# Designing a minibinder for an antibiotic biosynthesis monooxygenase

How can a binder cover greasy side chains while also accommodating the arginines and exposed backbone beside them? That is the problem at this site on an antibiotic biosynthesis monooxygenase from Acetobacteraceae.

Target sequence: MFTIVRKFRLTRGAAEEVARRVQEGFVPLLRELPGFRGYYLFDGGPDVLVSIRIFDTADEALASNETAANWIRDNILEFVKGMPEVMAGDVLVTASSLP

The starting design is a helical, 92-residue minibinder: MSWEAIIDLIIYGLLYISYIVEKRKELTEKQIKQLEQDLRIIKKFIKELEKYIKEKGSSKKLRKKLKKYEKRFKKLSKIVKKFRKEYEKRKS

Backbone model:
Amino acid sequence: MFTIVRKFRLTRGAAEEVARRVQEGFVPLLRELPGFRGYYLFDGGPDVLVSIRIFDTADEALASNETAANWIRDNILEFVKGMPEVMAGDVLVTASSLP
Amino acid sequence: MSWEAIIDLIIYGLLYISYIVEKRKELTEKQIKQLEQDLRIIKKFIKELEKYIKEKGSSKKLRKKLKKYEKRFKKLSKIVKKFRKEYEKRKS
Repeated sequence: MFTIVRKFRLTRGAAEEVARRVQEGFVPLLRELPGFRGYYLFDGGPDVLVSIRIFDTADEALASNETAANWIRDNILEFVKGMPEVMAGDVLVTASSLP
Repeated sequence: MSWEAIIDLIIYGLLYISYIVEKRKELTEKQIKQLEQDLRIIKKFIKELEKYIKEKGSSKKLRKKLKKYEKRFKKLSKIVKKFRKEYEKRKS
């Protein structure tokens, strides 16, 4: 399992609108991608959002990069300030609550 | 940094810089400096991707992507240089 993490700095007050667009437009797109396992977008502080994309394999996660970049260009790039911070790697430990 | 993260950053960085330069007639010196720094970072990661491809062998798809990134990078570098030259003319 493989994870890509991006930290986005946003224009003032844009986090709510970005989250709404991600929920309505990006999440359905991700669900159609091969190997898609999960997605989280969380509040990283004042005008900061952090996204987590999780896939079965590194190749499938890598294949999602252009899809994600194109969606961001077309839908939310007007709200983004500067280049994101990016981390990615193999999932070494998994755990979840409850069966 | 994993090579998957390197590719993600290259793709996003090129799109971000393209968005900034295509939407504006003029840039401040601070904006130009930031774009010049961003281009240096992207150039470094393109070079790292080149090295990875050379050392590991490569698919035709990955080599084609690298050529695409290099072409986009060169185009954007020329545009940012134009903004720098125009800024220097205004400053004098």

None of these binders has been made or assayed; all structures and outcomes are computed. Each candidate modifies the best design so far, and its mutations are dropped unless stated otherwise. Target residues are labelled as such; all others are the binder's.

## K30E and Q34D

K30 and Q34, in helix 2, make no lasting target contact. Does a candidate with both made acidic at least match the starting design?

Prediction: Yes, and it surpasses it. Neither new residue engages the target, although L15 gains contact with target R73. The contacts offer no direct explanation. Both mutations are carried forward.

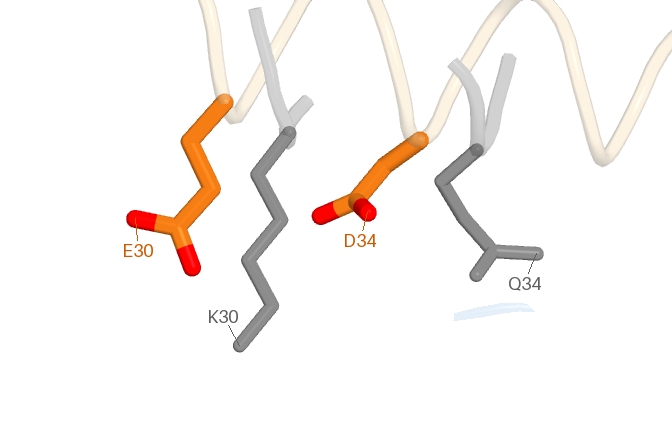
K30E and Q34D, with old side chains gray and new ones orange; target residues, blue in close-ups, are too distant to appear here. The close-ups each come from a single predicted structure, whose polar contacts are dashed; the text goes by what most predictions agree on, which may be fewer bonds.

## S2W and D8S

Loop residue S2 hydrogen-bonds to the backbone of target A88. D8, in helix 1, forms salt bridges with target R6 and R53 and touches target N65 and V86. What is the verdict on S2W with D8S?

Prediction: Unfavorable, with much weaker binding. No reliable bound arrangement emerges. Losing the serine hydroxyl, adding bulk or removing the charge could each contribute.

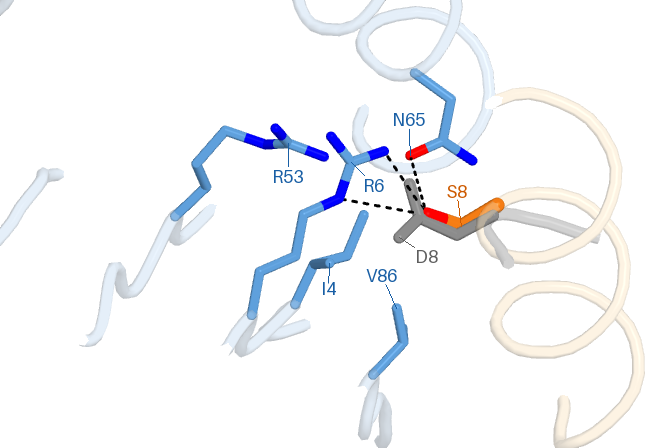
D8S beside target I4, R6, R53, N65 and V86.

## Y19T and I32G

Y19, in helix 1, rests against target L77 and E78, while I32, in helix 2, has no steady target partner. Do Y19T and I32G make a tighter or looser binder?

Prediction: Looser. T19 touches target R73 and L77 but misses target E78. Threonine may cover too little surface, or glycine may destabilize helix 2.

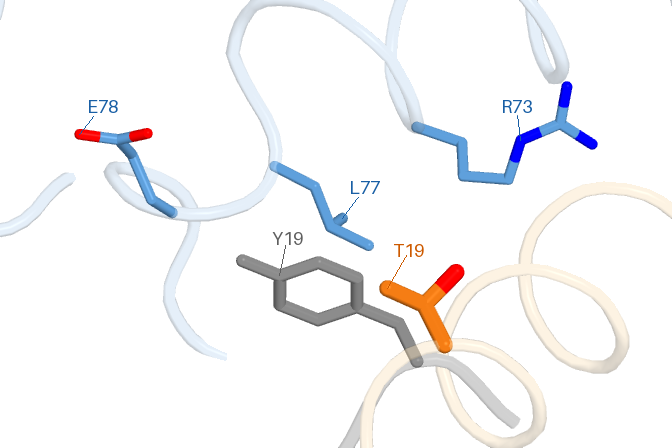
Y19T beside target R73, L77 and E78.

## D8H

D8 pairs its negative charge with target R6 and R53. Could D8H alone weaken the interaction?

Prediction: Yes, it likely weakens it greatly. The binder can no longer be placed with confidence. A bulkier ring without negative charge probably fits poorly beside the arginines.

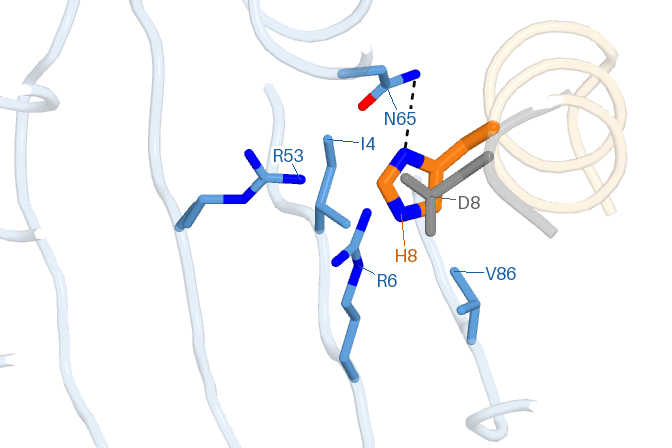
D8H beside target I4, R6, R53, N65 and V86.

## L9M and D38E

L9, in helix 1, lies against target M83 and V86, and D38, in helix 2, also meets target M83. With both lengthened, does the candidate equal the best design so far?

Prediction: No, it falls far short. No dependable complex is modelled. Crowding around target M83 is one possibility, but neither mutation can be singled out.

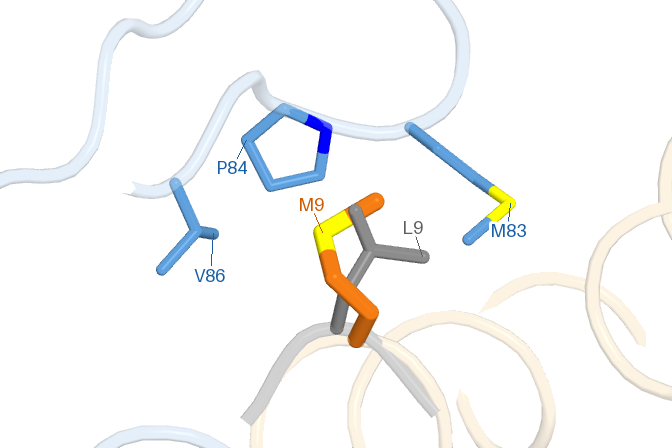
L9M beside target M83, P84 and V86.

## A5V and Y19F

A5, in helix 1, sits against target strand residues V86 and M87, and Y19 covers target L77 and E78. What is the verdict on A5V with Y19F?

Prediction: Unfavorable, with weaker binding. F19 keeps the same partners. V5 touches target V86 and A88, and S2 loses its bond to the target backbone. Valine may push the binder off the strand, though the missing tyrosine hydroxyl could also matter.

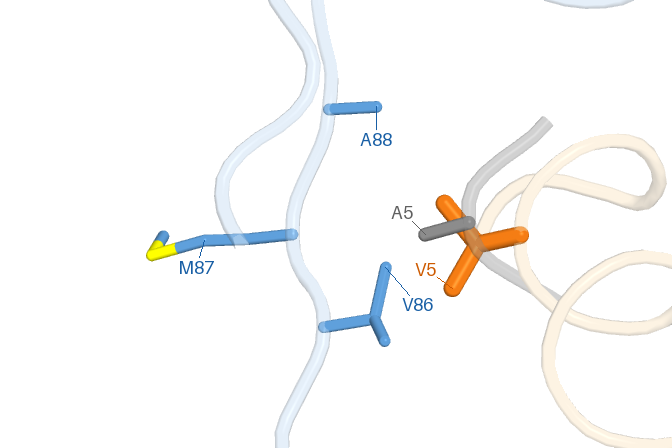
A5V beside target V86, M87 and A88.

## L9M and I11S

L9 contacts target M83 and V86, while I11, also in helix 1, only grazes target N65 and A69. Is binding tighter or looser with L9M and I11S?

Prediction: Looser. M9 retains leucine's partners, S11 makes no lasting contact, and D8 loses its salt bridge to target R53. Either mutation might shift how the helix sits.

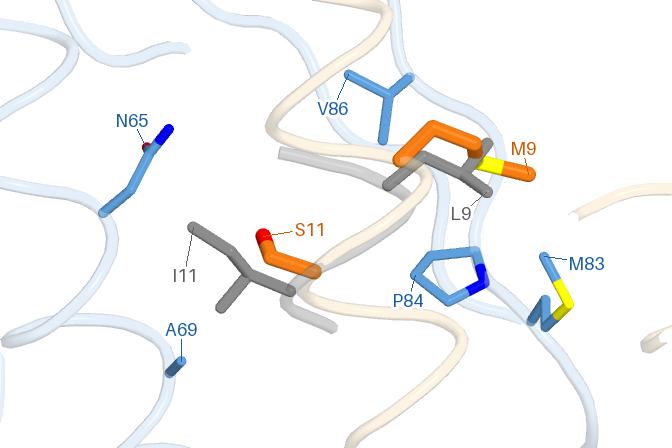
L9M and I11S beside target N65, A69, M83, P84 and V86.

## S2L and Y19M

S2 bonds to the backbone of target A88, and Y19 leans on target L77 and E78. Could S2L with Y19M weaken the interaction?

Prediction: Yes, probably severely. No convincing binding geometry is found. Removing a hydrogen bond and an aromatic ring may loosen widely separated anchors at once.

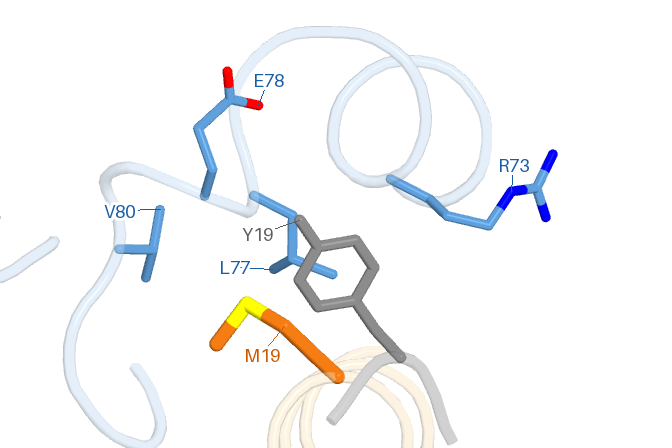
Y19M beside target R73, L77, E78 and V80.

## A5T and Y19E

A5 faces target V86 and M87, and Y19 faces target L77 and E78. Does a candidate with A5T and Y19E hold level with the best design so far?

Prediction: No, it falls well below it, and its placement is uncertain. Glutamate may repel target E78, and branched threonine may crowd the strand.

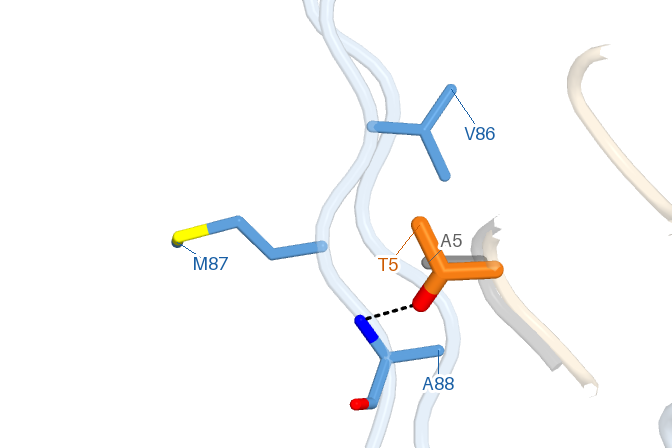
A5T beside target V86, M87 and A88.

## L15I and D38F

L15, in helix 1, contacts target A69 and R73, and D38 touches target M83. What is the verdict on L15I with D38F?

Prediction: Unfavorable, with reduced affinity. I15 keeps those partners and F38 reaches target G82 and M83, but Y16 loses its hydrogen bond to the backbone of target G82. The new ring may disturb that loop, though isoleucine could share responsibility.

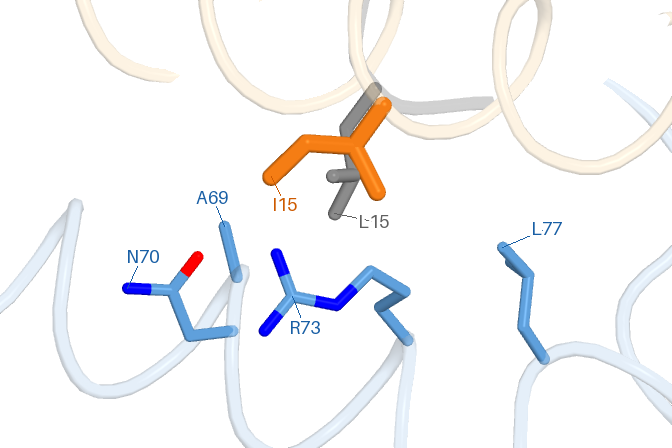
L15I beside target A69, N70, R73 and L77.

## A5V and L15H

A5 meets target V86 and M87, and L15 meets target A69 and R73. Do A5V and L15H give a tighter or looser binder?

Prediction: Looser. H15 adds a hydrogen bond to target N70, but V5 touches only target V86. S2 loses its bond to target A88, E4 its contact with target F2, and D8 its salt bridge to target R53. Both A5V candidates lose the S2 bond, suggesting that valine is too bulky here.

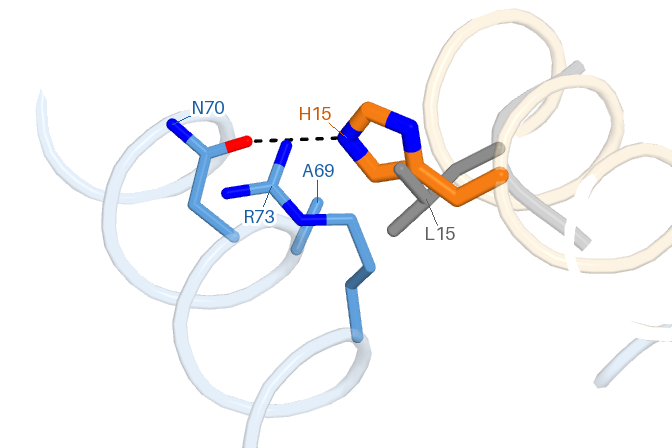
L15H beside target A69, N70 and R73.

## D8T and K65E

D8 bridges to target R6 and R53 and touches target N65 and V86. The binder's K65, in helix 3, has no steady target contact. Could D8T with K65E weaken the interaction?

Prediction: Unlikely; it should strengthen it. T8 gives up the salt bridges, keeps the packing and hydrogen-bonds to target N65. Y12 gains contact with target R6 and A68, including a hydrogen bond to that arginine.

Threonine's compact methyl and hydroxyl may suit this mixed surface and let Y12 settle in. E65 makes no lasting contact, but its contribution cannot be excluded. Both mutations are carried forward.

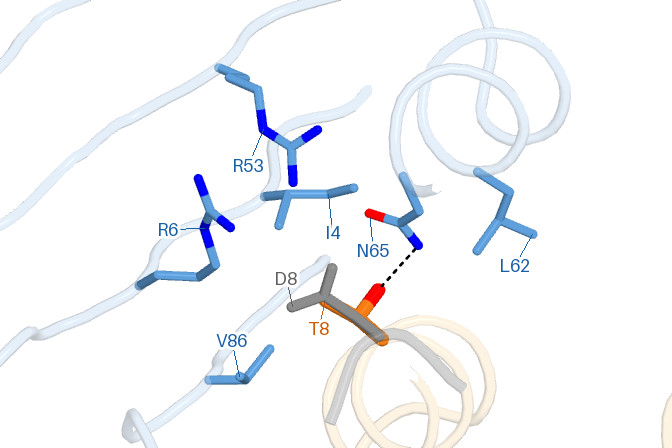
D8T beside target I4, R6, R53, L62, N65 and V86.

## F45Y

F45, in helix 2, does not steadily touch the target. With a hydroxyl added, is the candidate at least as good as the best design so far?

Prediction: Yes, and it surpasses it. Y45 also stays off the target, while Y12 loses hydrogen bonds to target R6 and the backbone of target A69. These contacts do not explain the gain. F45Y is carried forward.

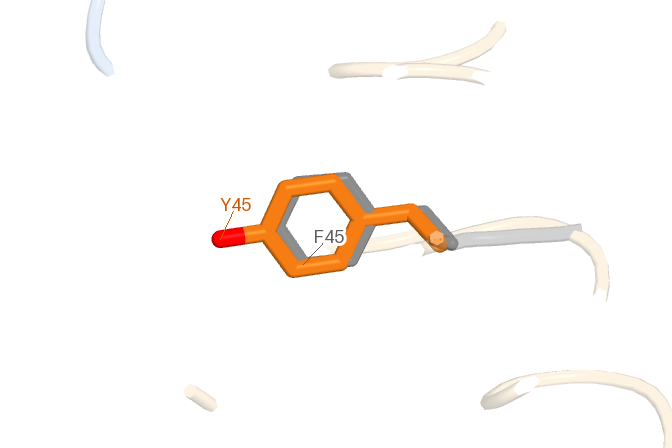
F45Y, with no target residue near enough to draw.

## Y16R and I41F

Y16, in helix 1, lies against target loop residues K81 and G82, hydrogen-bonding to the latter's backbone. I41, in helix 2, just brushes target M83. What is the verdict on Y16R with I41F?

Prediction: Unfavorable, with much weaker binding. R16 touches target L77 and G82 without the hydrogen bond, and F41 remains marginal. Despite new packing elsewhere, Y12 loses its bond to target R53 and its contact with target A68. The helix may shift without the ring at position 16.

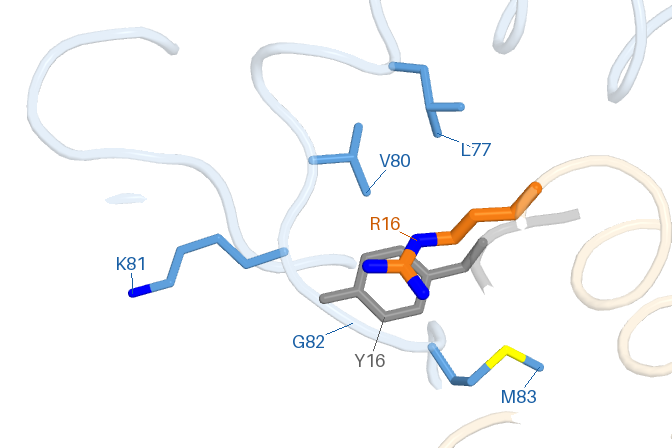
Y16R beside target L77, V80, K81, G82 and M83.

## Y12W

Y12, in helix 1, nestles among target R6, A68, A69, I72 and P84, hydrogen-bonding to target R53 and the backbone of target N65. Is the Y12W candidate a tighter or looser binder?

Prediction: Looser. W12 touches target R6, I72, L77, V80 and P84 but makes neither bond, and Y16 loses contact with target K81. The larger ring apparently cannot replace tyrosine's hydroxyl.

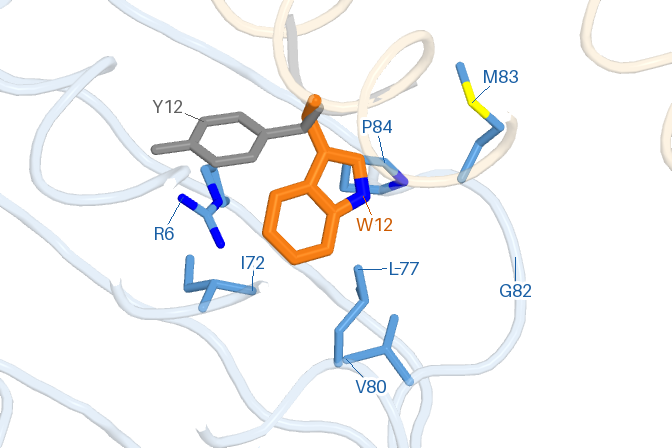
Y12W among target R6, I72, L77, V80, G82, M83 and P84.

## L9A and F73H

L9 covers target M83 and V86, while the binder's F73, in helix 3, has no steady target partner. Could L9A with F73H weaken the interaction?

Prediction: Yes, it likely does. A9 reaches only target V86. Y16 and I41 pick up target M83, and Y12 bonds to target R6, but A5, Y12 and Y16 each lose other packing. Alanine may leave a gap, or histidine may unsettle the binder's fold.

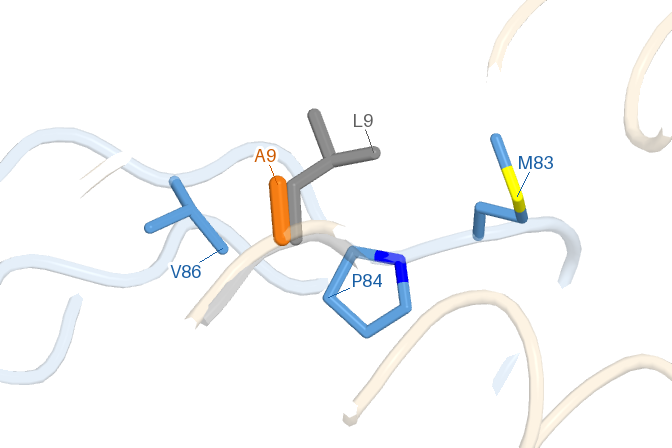
L9A beside target M83, P84 and V86.

## Y16R

Y16 rests on target K81 and G82 and bonds to that loop's backbone. Does Y16R alone match the best design so far?

Prediction: No, it falls far short. R16 keeps the backbone bond and touches target L77 and G82. Y12 gains target L77 but loses its bond to target R53 and its packing against target A68 and A69. Y16R thus suffices for a large predicted loss, suggesting that the ring matters beyond its hydrogen bond.

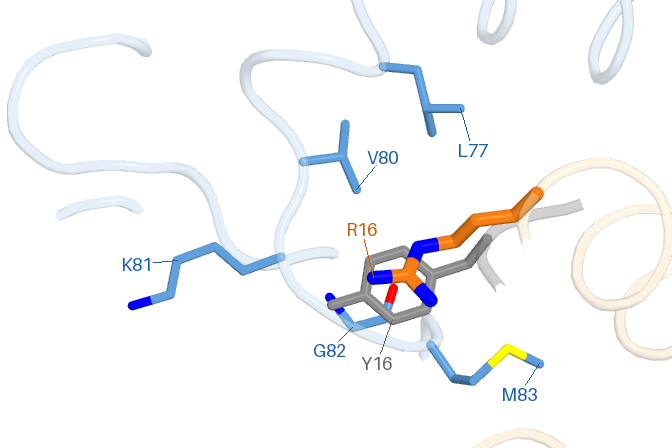
Y16R beside target L77, V80, K81, G82 and M83.

## W3K and Y12W

W3, early in helix 1, covers target L62. Y12 fills its pocket and bonds to target R53 and N65. What is the verdict on W3K with Y12W?

Prediction: Unfavorable, with much weaker binding. K3 makes no lasting contact, W12 touches only target I72 and P84, and Y16 loses target K81. The drop exceeds that for Y12W alone, suggesting that W3 provides useful hydrophobic cover.

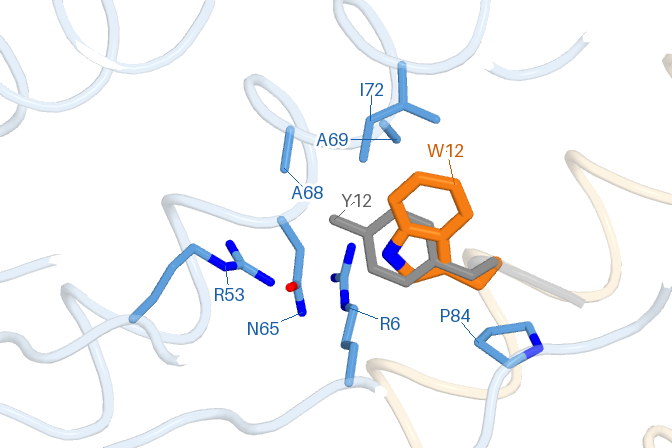
Y12W among target R6, R53, N65, A68, A69, I72 and P84.

## What this target wants from a binder

The best design overall carries D8T, K30E, Q34D, F45Y and K65E. It is predicted to bind far better than the start, with a confidently modelled interface.

Final sequence: MSWEAIITLIIYGLLYISYIVEKRKELTEEQIKDLEQDLRIIKKYIKELEKYIKEKGSSKKLRKELKKYEKRFKKLSKIVKKFRKEYEKRKS

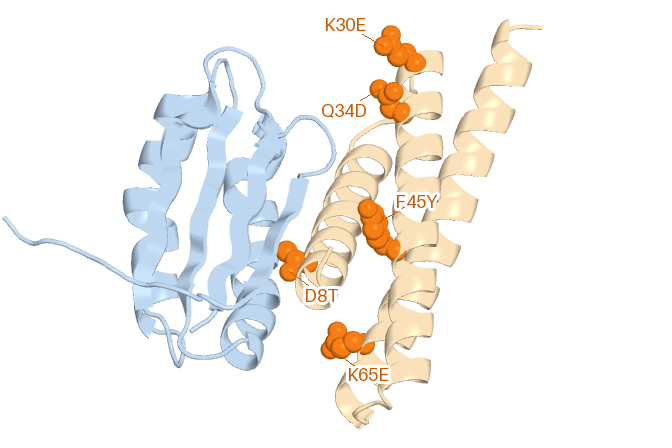
The final complex, with the target pale blue, the binder pale orange and side chains that differ from the start as orange spheres.

The predictions favor an interface carried by helix 1. Single mutations give the clearest support to tyrosines at positions 12 and 16, which combine ring packing with hydrogen bonding. Position 8 appears to suit a compact polar residue: threonine, tried alongside K65E, does well without salt bridges.

Paired mutations more tentatively favor serine at 2 and a small alanine at 5 against the target strand, tryptophan at 3, leucines at 9 and 15, and tyrosine at 19. The retained mutations in helices 2 and 3 accompany predicted gains without steadily touching the target.

The predictions argue against histidine at 8, tryptophan at 12 and arginine at 16 and, less certainly, against branched residues at 5 or added bulk around target M83.